A glutamate at the start of a helix is the landmark of this site on barstar from Nocardioides, with hydrophobic side chains and further charges spread around it. The binder is an antibody Fv, numbered sequentially along each chain. Structures and effects on binding are all computed rather than measured.

Target: MSGLEALLDGLLAPGVHRLHPSYDVGGLRPVVEHAGWRWAHLDGWTRETKGEVLHGLGEVLGFPEHYGRNLDALADCLDDICDATVLVWEGWGAFAVTDEPTFAVVVEILRRRTGRKGAAAFSVLLTGAGLDLALPELD

Starting antibody: VH: EVKLVESGGGLVKPGGSLKLSCAASGFTSYGPGMSWVRQSPEKRLEWVAEVKLIVPNKYYPDTVTGRFTISRDNAKNILYLEMSSLRSEDTAMYYCTRVLLDDDDGIYFGYWGQGTLVTVSA VL: DILLTQSPASLSASVGETVTITCRASENINKNLAWYQQKQGKSPQLLVYNADTLDEGVPSRFSGSGSDTQFSLKINTLQPEDFGTYYCQHFKSYPITFGGGTKLEIK

Predicted complex (target, then binder):
């Protein structure tokens, strides 16, 4: 059983994970959706600023039109997610290099949401070449 | 109810070593890192180490580079400061701090522990 | 390294007076400056960040101002609990540095 299968089956707690490089991102959507989770994919390869990342997160997670595209608004909108959701953030490295402090805060906001009791399950998978991260790996 | 509790201070001779710990819990605010700040007997404040929480880069001033090592245990949420080759000028109260970031990109030491005293004396 | 020069080094004032403490940076730090208050026997506590934003719970008699290289902390209508030492600090670049402090004594 792969780490992703364990996560989707509820055997592994939701969290923010680095995705092992052996996973092909192009093949993940059917696996996630067949397990009953909503698929969200952030293409981060060309997103290197706070504004671009916050805008992209709102788009792929379906945040309402009044989403303020700031860190507090991100946290608030994540709390409103009511479907089990996997967010795959591909190509995060450009943002992490360009604005390391904000990248750290965005990841922390996501991680806190993944740990929220009584809320719909929310998990984040980081993939693509990048910096070494103090996050568990999912393989 | 944020808590930062330092421990591990004490009396040590010049050239000696000491490891400080900081247990952290209860954060509702967000920030990129954690730091150690010391206060000399003359009441001068000096930042001495920082570690980022996600991309775990470590930063030090020249006064302690090569002698001090910051680290953290992610599972236990404990911050450490390993100090070696201690000198009398390292005598200080050592504070653990939480570095916060607000939406206006302000970065600051938002939370401070009570401190742990390190005395370096022959 | 960015040097922060605080003045005055010490200051005596009566309850009810208004005092101003200054911090000058050796190079442009935009608004990347914070102010801390340290009471006798306690750890420092944040008062102001981003030069002019009061931390939650800080009385409105405190105000920060300035940008670039010149910064001020103003305390209106000084109260007995305001005595202690005040420090400025920048987070523009490494190394992070503090000002030398301003000791405020109430007469």
């Amino acid at each position: 059983m792969s780490g992703l299968e364990a996560l989707l089956d509820g055997l592994l707690a939701p969290g923010v994970h680095r995705l092992h490089p052996s996973y092909d991102v192009g093949g993940l959507r059917p696996v996630v959706e067949h397990a009953g989770w909503r698929w969200a994919h952030l293409d981060g390869w060309t997103r290197e600023t706070k504004g671009e990342v916050l805008h992209g997160l709102g788009e792929v997670l379906g945040f309402p039109e009044h989403y303020g595209r700031n860190l507090d608004a991100l946290a608030d909108c994540l709390d409103d997610i009511c479907d089990a959701t996997v967010l795959v953030w591909e190509g995060w490295g450009a943002f992490a290099v360009t604005d390391e402090p904000t990248f750290a805060v965005v990841v922390e906001i996501l991680r806190r949401r993944t740990g929220r009791k009584g809320a719909a399950a929310f998990s984040v998978l980081l993939t693509g070449a990048g910096l070494d991260l103090a996050l568990p790996e999912l393989d | 109810e944020v808590k930062l509790v330092e421990s591990g201070g004490g009396l040590v001779k010049p050239g000696g070593s000491l490891k400080l710990s900081c247990a952290a819990s209860g954060f509702t605010s967000y920030g990129p890192g954690m730091s150690w700040v010391r206060q000399s007997p003359e009441k001068r404040l000096e930042w001495v180490a920082e570690v980022k929480l996600i991309v775990p880069n470590k930063y030090y001033p020249d006064t302690v580079t090569g002698r001090f090592t910051i680290s953290r245990d992610n599972a236990k949420n404990i911050l450490y400061l390993e100090m070696s080759s201690l000198r009398s000028e390292d005598t200080a109260m050592y504070y653990c701090t939480r570095v916060l970031l607000d939406d206006d990109d302000g970065i600051y030491f938002g939370y401070w522990g009570q401190g742990t005293l390190v005395t370096v004396s022959a | 390294d960015i040097l922060l020069t605080q003045s005055p080094a010490s200051l005596s004032a009566s309850v009810g007076e208004t005092v101003t403490i200054t911090c000058r940076a050796s190079e442009n730090i935009n608004k990347n400056l914070a102010w801390y208050q340290q009471k006798q026997g306690k750890s420092p506590q944040l008062l102001v960040y981003n030069a002019d934003t009061l931390d939650e719970g800080v009385p409105s008699r405190f105000s920060g101002s300035g940008s670039d290289t010149q910064f001020s902390l103003k305390i209106n209508t000084l109260q007995p609990e305001d005595f202690g030492t005040y420090y400025c600090q920048h987070f523009k670049s490494y190394p992070i540095t503090f000002g030398g402090g301003t000791k405020l004594e109430i007469k």

The heavy chain makes the contacts. CDR-H1 lies against the target helix running from E100 to R112, CDR-H2 reaches E100 and the loop from L131 to A134, and CDR-H3 extends to K50. Each design is compared with the reference, the best design so far.

## P56V and N57R

What do heavy-chain P56V and N57R do in CDR-H2?

Result: Predicted affinity is higher, and both changes enter the reference. P56 only grazed target D132, L133 and A134. Valine packs against them and makes a backbone hydrogen bond with D132, plausibly using the amide hydrogen that proline lacks. R57 replaces asparagine's hydrogen bond to target E100 with a salt bridge. Heavy-chain I54 loses its packing on target F103, and heavy-chain Y59 its bond to E100. Either change could be behind the net gain.

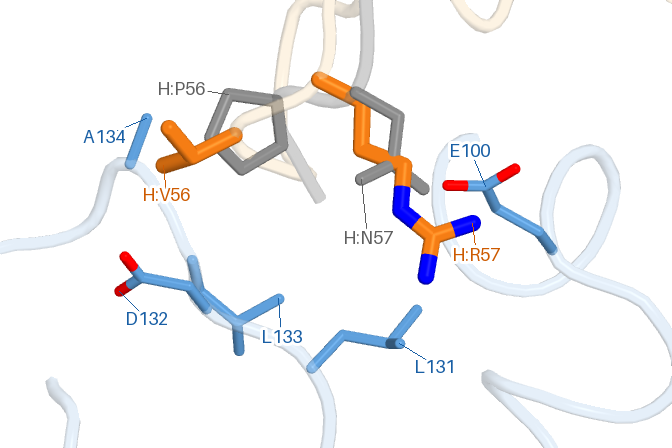
Heavy-chain P56V and N57R near target E100 and L131 to A134, with old side chains gray, new ones orange and the target blue. Here and below, any dashes link polar atoms that lie close in one sampled model; the text counts only contacts that most of the models share.

## Y30F

Does the hydroxyl matter when heavy-chain Y30F removes it?

Result: This design is expected to be a much weaker binder. Y30, in CDR-H1, rests against target V105, E108, I109 and R112. Phenylalanine keeps the ring, yet the model cannot place the antibody reliably. The tyrosine's contacts do not explain so large a loss.

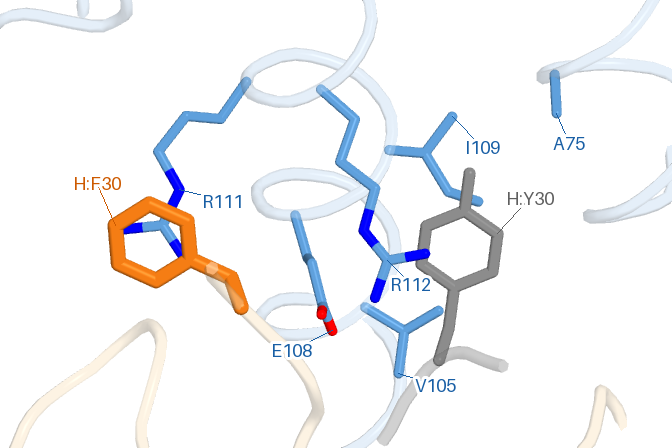
Heavy-chain Y30F overlaid on the reference pose, near target V105, E108, I109 and R112.

## Y30D

How does a short acid fare there, with heavy-chain Y30D?

Result: The change is predicted to diminish binding sharply, and no dependable pose emerges. Aspartate probably cannot cover target V105 and I109 as tyrosine does, and its charge may sit poorly beside E108.

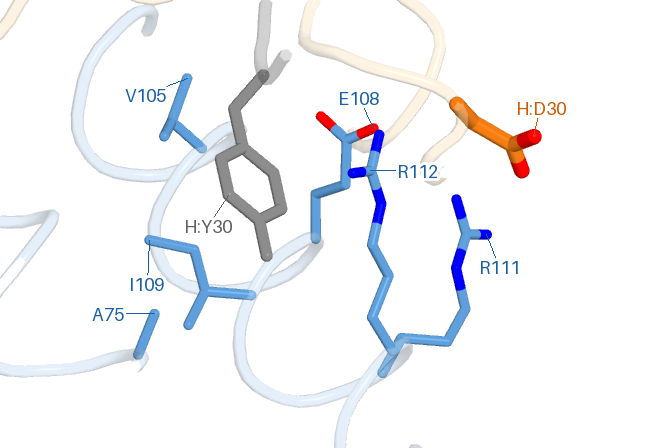
Heavy-chain Y30D overlaid on the reference pose, beside target V105, E108, I109 and R112.

## V55F and V56L

What happens with larger CDR-H2 side chains, heavy-chain V55F and V56L?

Result: Predicted affinity is far lower. V55 nestles against target E100, F103 and L131, while V56 lines the D132 to A134 stretch. Added bulk may disturb this fit, but the new structure is uncertain and neither change can be singled out.

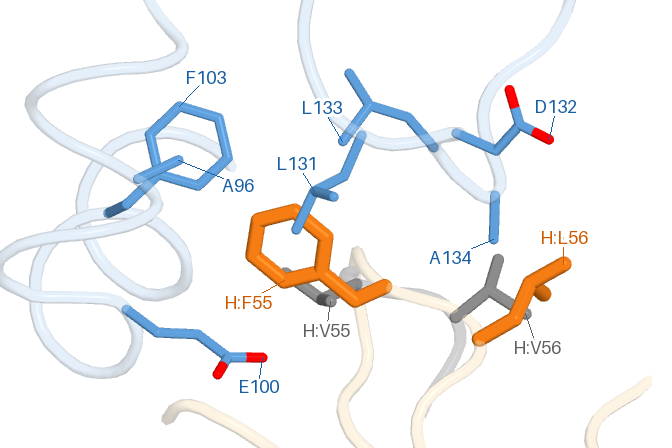
Heavy-chain V55F and V56L with target E100, F103 and L131 to A134.

## Y30F and D105F

What comes of pairing heavy-chain Y30F with D105F in CDR-H3?

Result: The pair is expected to reduce affinity greatly, and the binding mode is unresolved. Heavy-chain D105 forms a salt bridge with target K50 while lying near the like-charged D99. Phenylalanine would remove both attraction and repulsion. Since Y30F alone already costs heavily, the effect of D105F remains unknown.

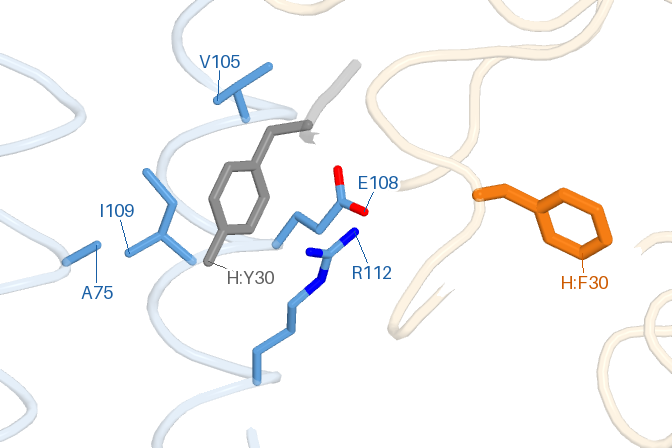
Heavy-chain Y30F overlaid on the reference pose, with target V105, E108, I109 and R112.

## D103N

How does heavy-chain D103N, which trades an acid for its amide, affect binding?

Result: The design is far inferior by the score, with no trustworthy pose. D103, in CDR-H3, holds target K50 through a salt bridge and a backbone hydrogen bond. It also packs against N70 and L71 and hydrogen bonds to the backbone of L71 and D72. The charge seems to be worth more here than any relief from repulsion by D72.

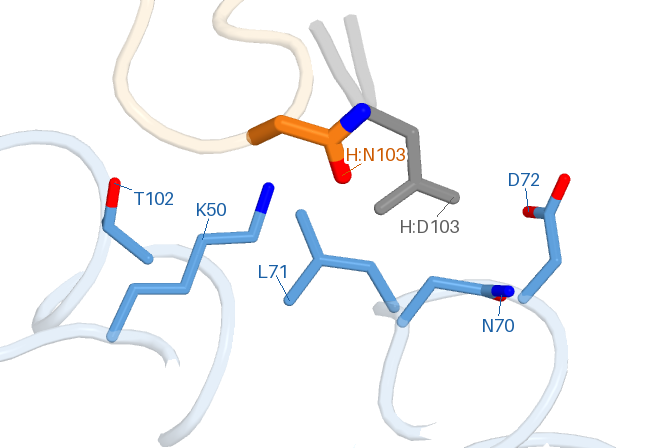
Heavy-chain D103N overlaid on the reference pose, among target K50, N70, L71 and D72.

## V55M

What does a flexible side chain do in heavy-chain V55M?

Result: A much weaker binder is expected, and its placement is uncertain. Methionine is still hydrophobic, but longer and unbranched. Together with the design containing V55F, this suggests that the spot between target E100, F103 and L131 suits a compact residue.

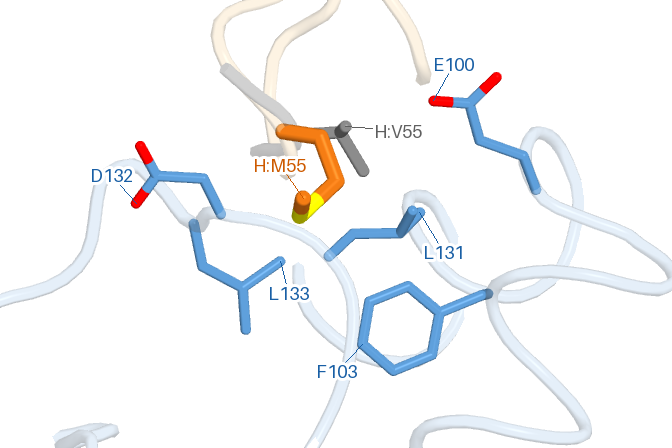
Heavy-chain V55M overlaid on the reference pose, near target E100, F103 and L131.

## K52Q

What follows when heavy-chain K52Q removes a positive charge from CDR-H2?

Result: The change is predicted to boost binding and joins the reference. K52 only brushed target E100, without a salt bridge. Glutamine lightly touches E100 and A104, and heavy-chain Y59 regains its hydrogen bond to E100. Dropping a poorly paired charge may help the neighboring side chains settle.

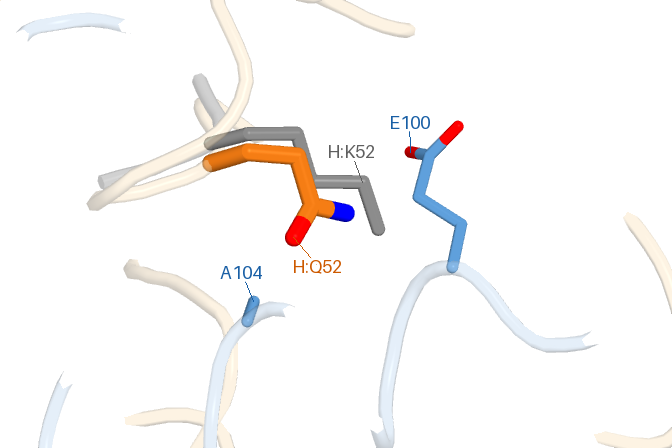
Heavy-chain K52Q beside target E100 and A104.

## Y30F with Q52 in place

How does heavy-chain Y30F behave in the updated reference?

Result: Predicted affinity is again far lower. Tyrosine's packing along target V105 to R112 gives way to an uncertain pose, so the unexplained preference for the hydroxyl persists.

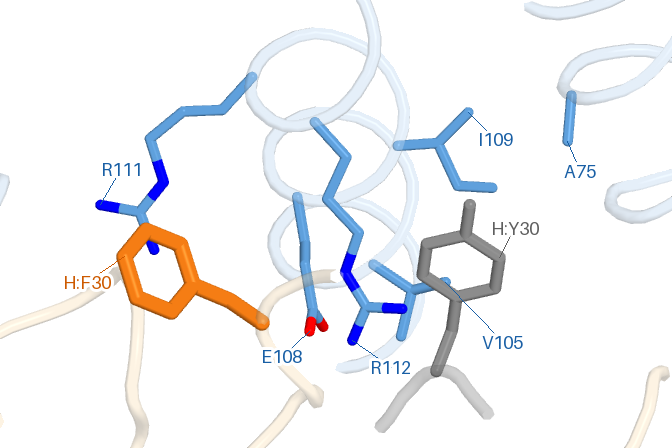
Heavy-chain Y30F overlaid on the reference pose, facing target V105, E108, I109 and R112.

## Y30G and G31D

What do heavy-chain Y30G and G31D do together in CDR-H1?

Result: They are expected to reduce affinity severely, and the complex cannot be modelled with confidence. Y30G removes the ring that lies on the target helix. G31 makes a backbone hydrogen bond to target E108, so aspartate there would bring two acids together. Either change could be responsible.

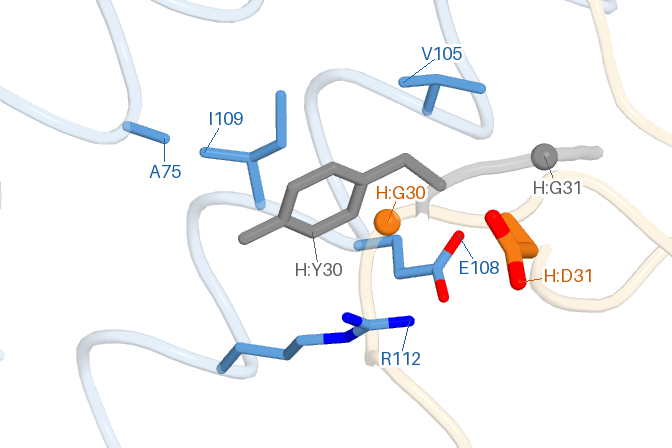
Heavy-chain Y30G and G31D overlaid on the reference pose, near target V105, E108, I109 and R112.

## G31R and L53F

What about heavy-chain G31R, combined with L53F in CDR-H2?

Result: This design is far inferior by the score and lacks a reliable pose. Arginine could in principle pair with target E108, but glycine's close backbone approach may leave no room for a side chain. L53 only skims target A134, and its replacement may contribute too.

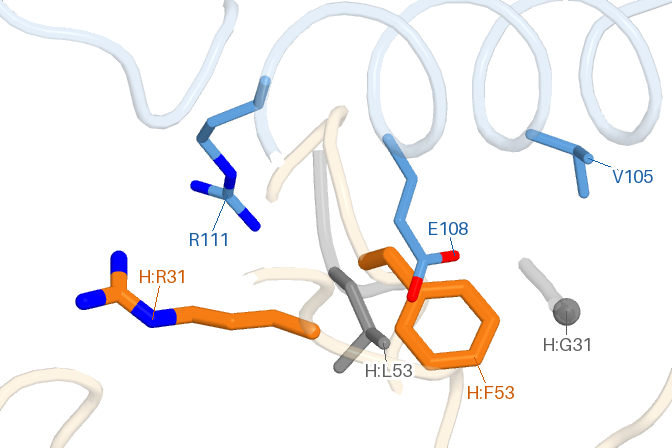
Heavy-chain G31R and L53F overlaid on the reference pose, with target V105, E108 and R111.

## Y30E

How does a longer acid fare, with heavy-chain Y30E?

Result: It is predicted to diminish binding greatly. Glutamate packs against target R112 and forms a salt bridge with it, and heavy-chain R98 no longer sits near that like charge. But tyrosine's packing on target V105, E108 and I109 is gone, and the new ion pair apparently cannot make up for it.

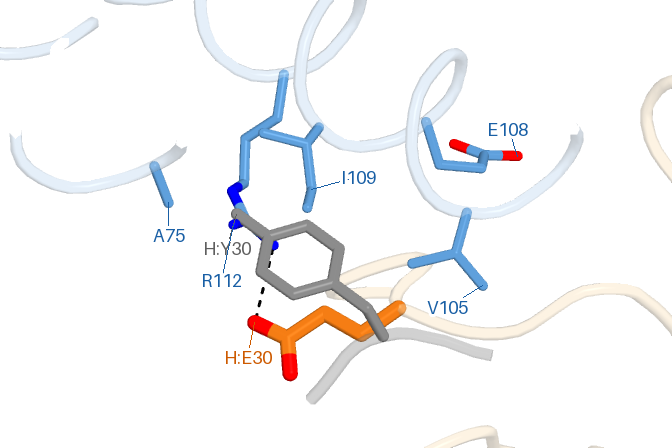
Heavy-chain Y30E with target V105, E108, I109 and R112.

## G31N and Y59E

What is the effect of heavy-chain G31N with Y59E?

Result: A far weaker binder is expected, with no clear binding mode. Asparagine may crowd the place where G31 bonds to target E108. Y59E swaps a hydrogen bond partner of target E100 for a like charge. The two possible costs cannot be separated.

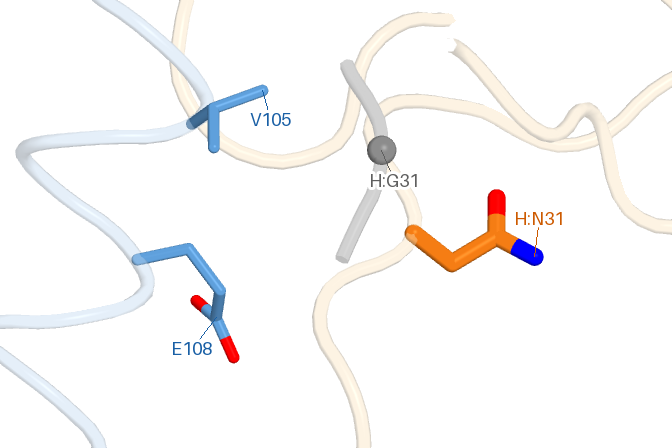
Heavy-chain G31N near target V105 and E108.

## G33A and Y59R

How do heavy-chain G33A and Y59R compare with the reference?

Result: They are expected to enhance affinity, and both are kept. R59 turns tyrosine's hydrogen bond to target E100 into a salt bridge, alongside the one from heavy-chain R57. Position 33 has no persistent target contact as glycine or alanine. The salt bridge is the likelier explanation, though alanine could help by stiffening CDR-H1.

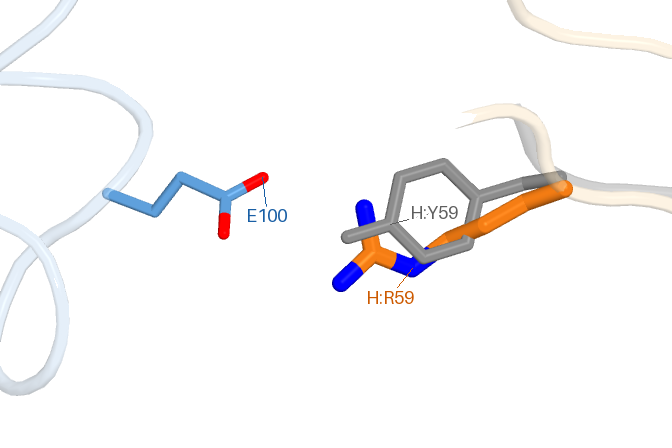
Heavy-chain Y59R with target E100.

## Q52A and I107K

What happens with heavy-chain Q52A plus I107K in CDR-H3?

Result: Predicted affinity is lower, and the reference stands. Alanine grazes target E100 as glutamine did, and lysine still packs on target P101, though that nonpolar ring offers its charge no partner. Heavy-chain I54 gains packing on target L135, while heavy-chain D103 loses its hydrogen bond to the backbone of target D72. That loss may matter, but cannot be assigned to either change.

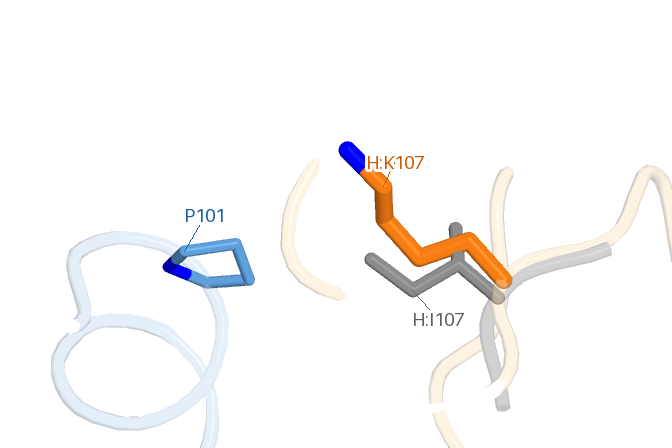
Heavy-chain I107K against target P101.

## What the target wants

The best design carries heavy-chain G33A, K52Q, P56V, N57R and Y59R. Its predicted affinity is far higher than that of the start, and its interface is modelled with confidence.

Final antibody: VH: EVKLVESGGGLVKPGGSLKLSCAASGFTSYGPAMSWVRQSPEKRLEWVAEVQLIVVRKRYPDTVTGRFTISRDNAKNILYLEMSSLRSEDTAMYYCTRVLLDDDDGIYFGYWGQGTLVTVSA VL: DILLTQSPASLSASVGETVTITCRASENINKNLAWYQQKQGKSPQLLVYNADTLDEGVPSRFSGSGSDTQFSLKINTLQPEDFGTYYCQHFKSYPITFGGGTKLEIK

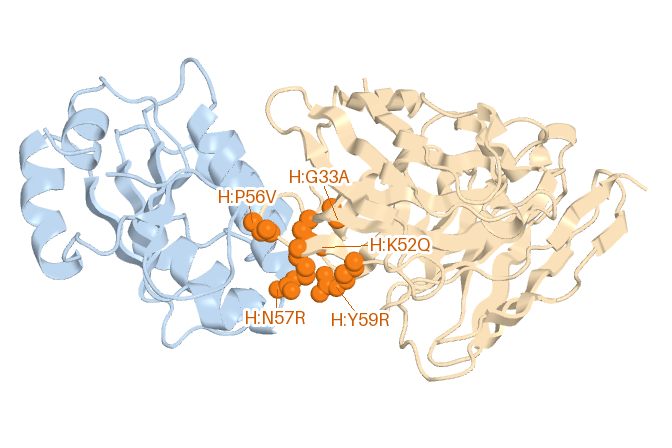
The final complex, with the target pale blue, the antibody pale orange and side chains that differ from the start as orange spheres.

The predictions favor matching charges at two target residues: E100 with arginines at heavy-chain 57 and 59, and K50 with aspartate at heavy-chain 103, supported by D105. Neither arginine was tested alone. At nearby heavy-chain 52, neutral glutamine is preferred to lysine.

Elsewhere the predictions favor a close fit. Heavy-chain 30 needs tyrosine across target V105, E108, I109 and R112, and glycine looks safest at 31. Compact valines at heavy-chain 55 and 56 suit target F103 and the L131 to A134 loop, where heavy-chain I54 and V56 make backbone hydrogen bonds.

The changes the predictions most clearly warn against are replacing heavy-chain Y30, even with phenylalanine or a salt-bridging glutamate, neutralizing D103, and lengthening V55. Paired changes also suggest avoiding an acid at heavy-chain 59 and a charge at heavy-chain 107.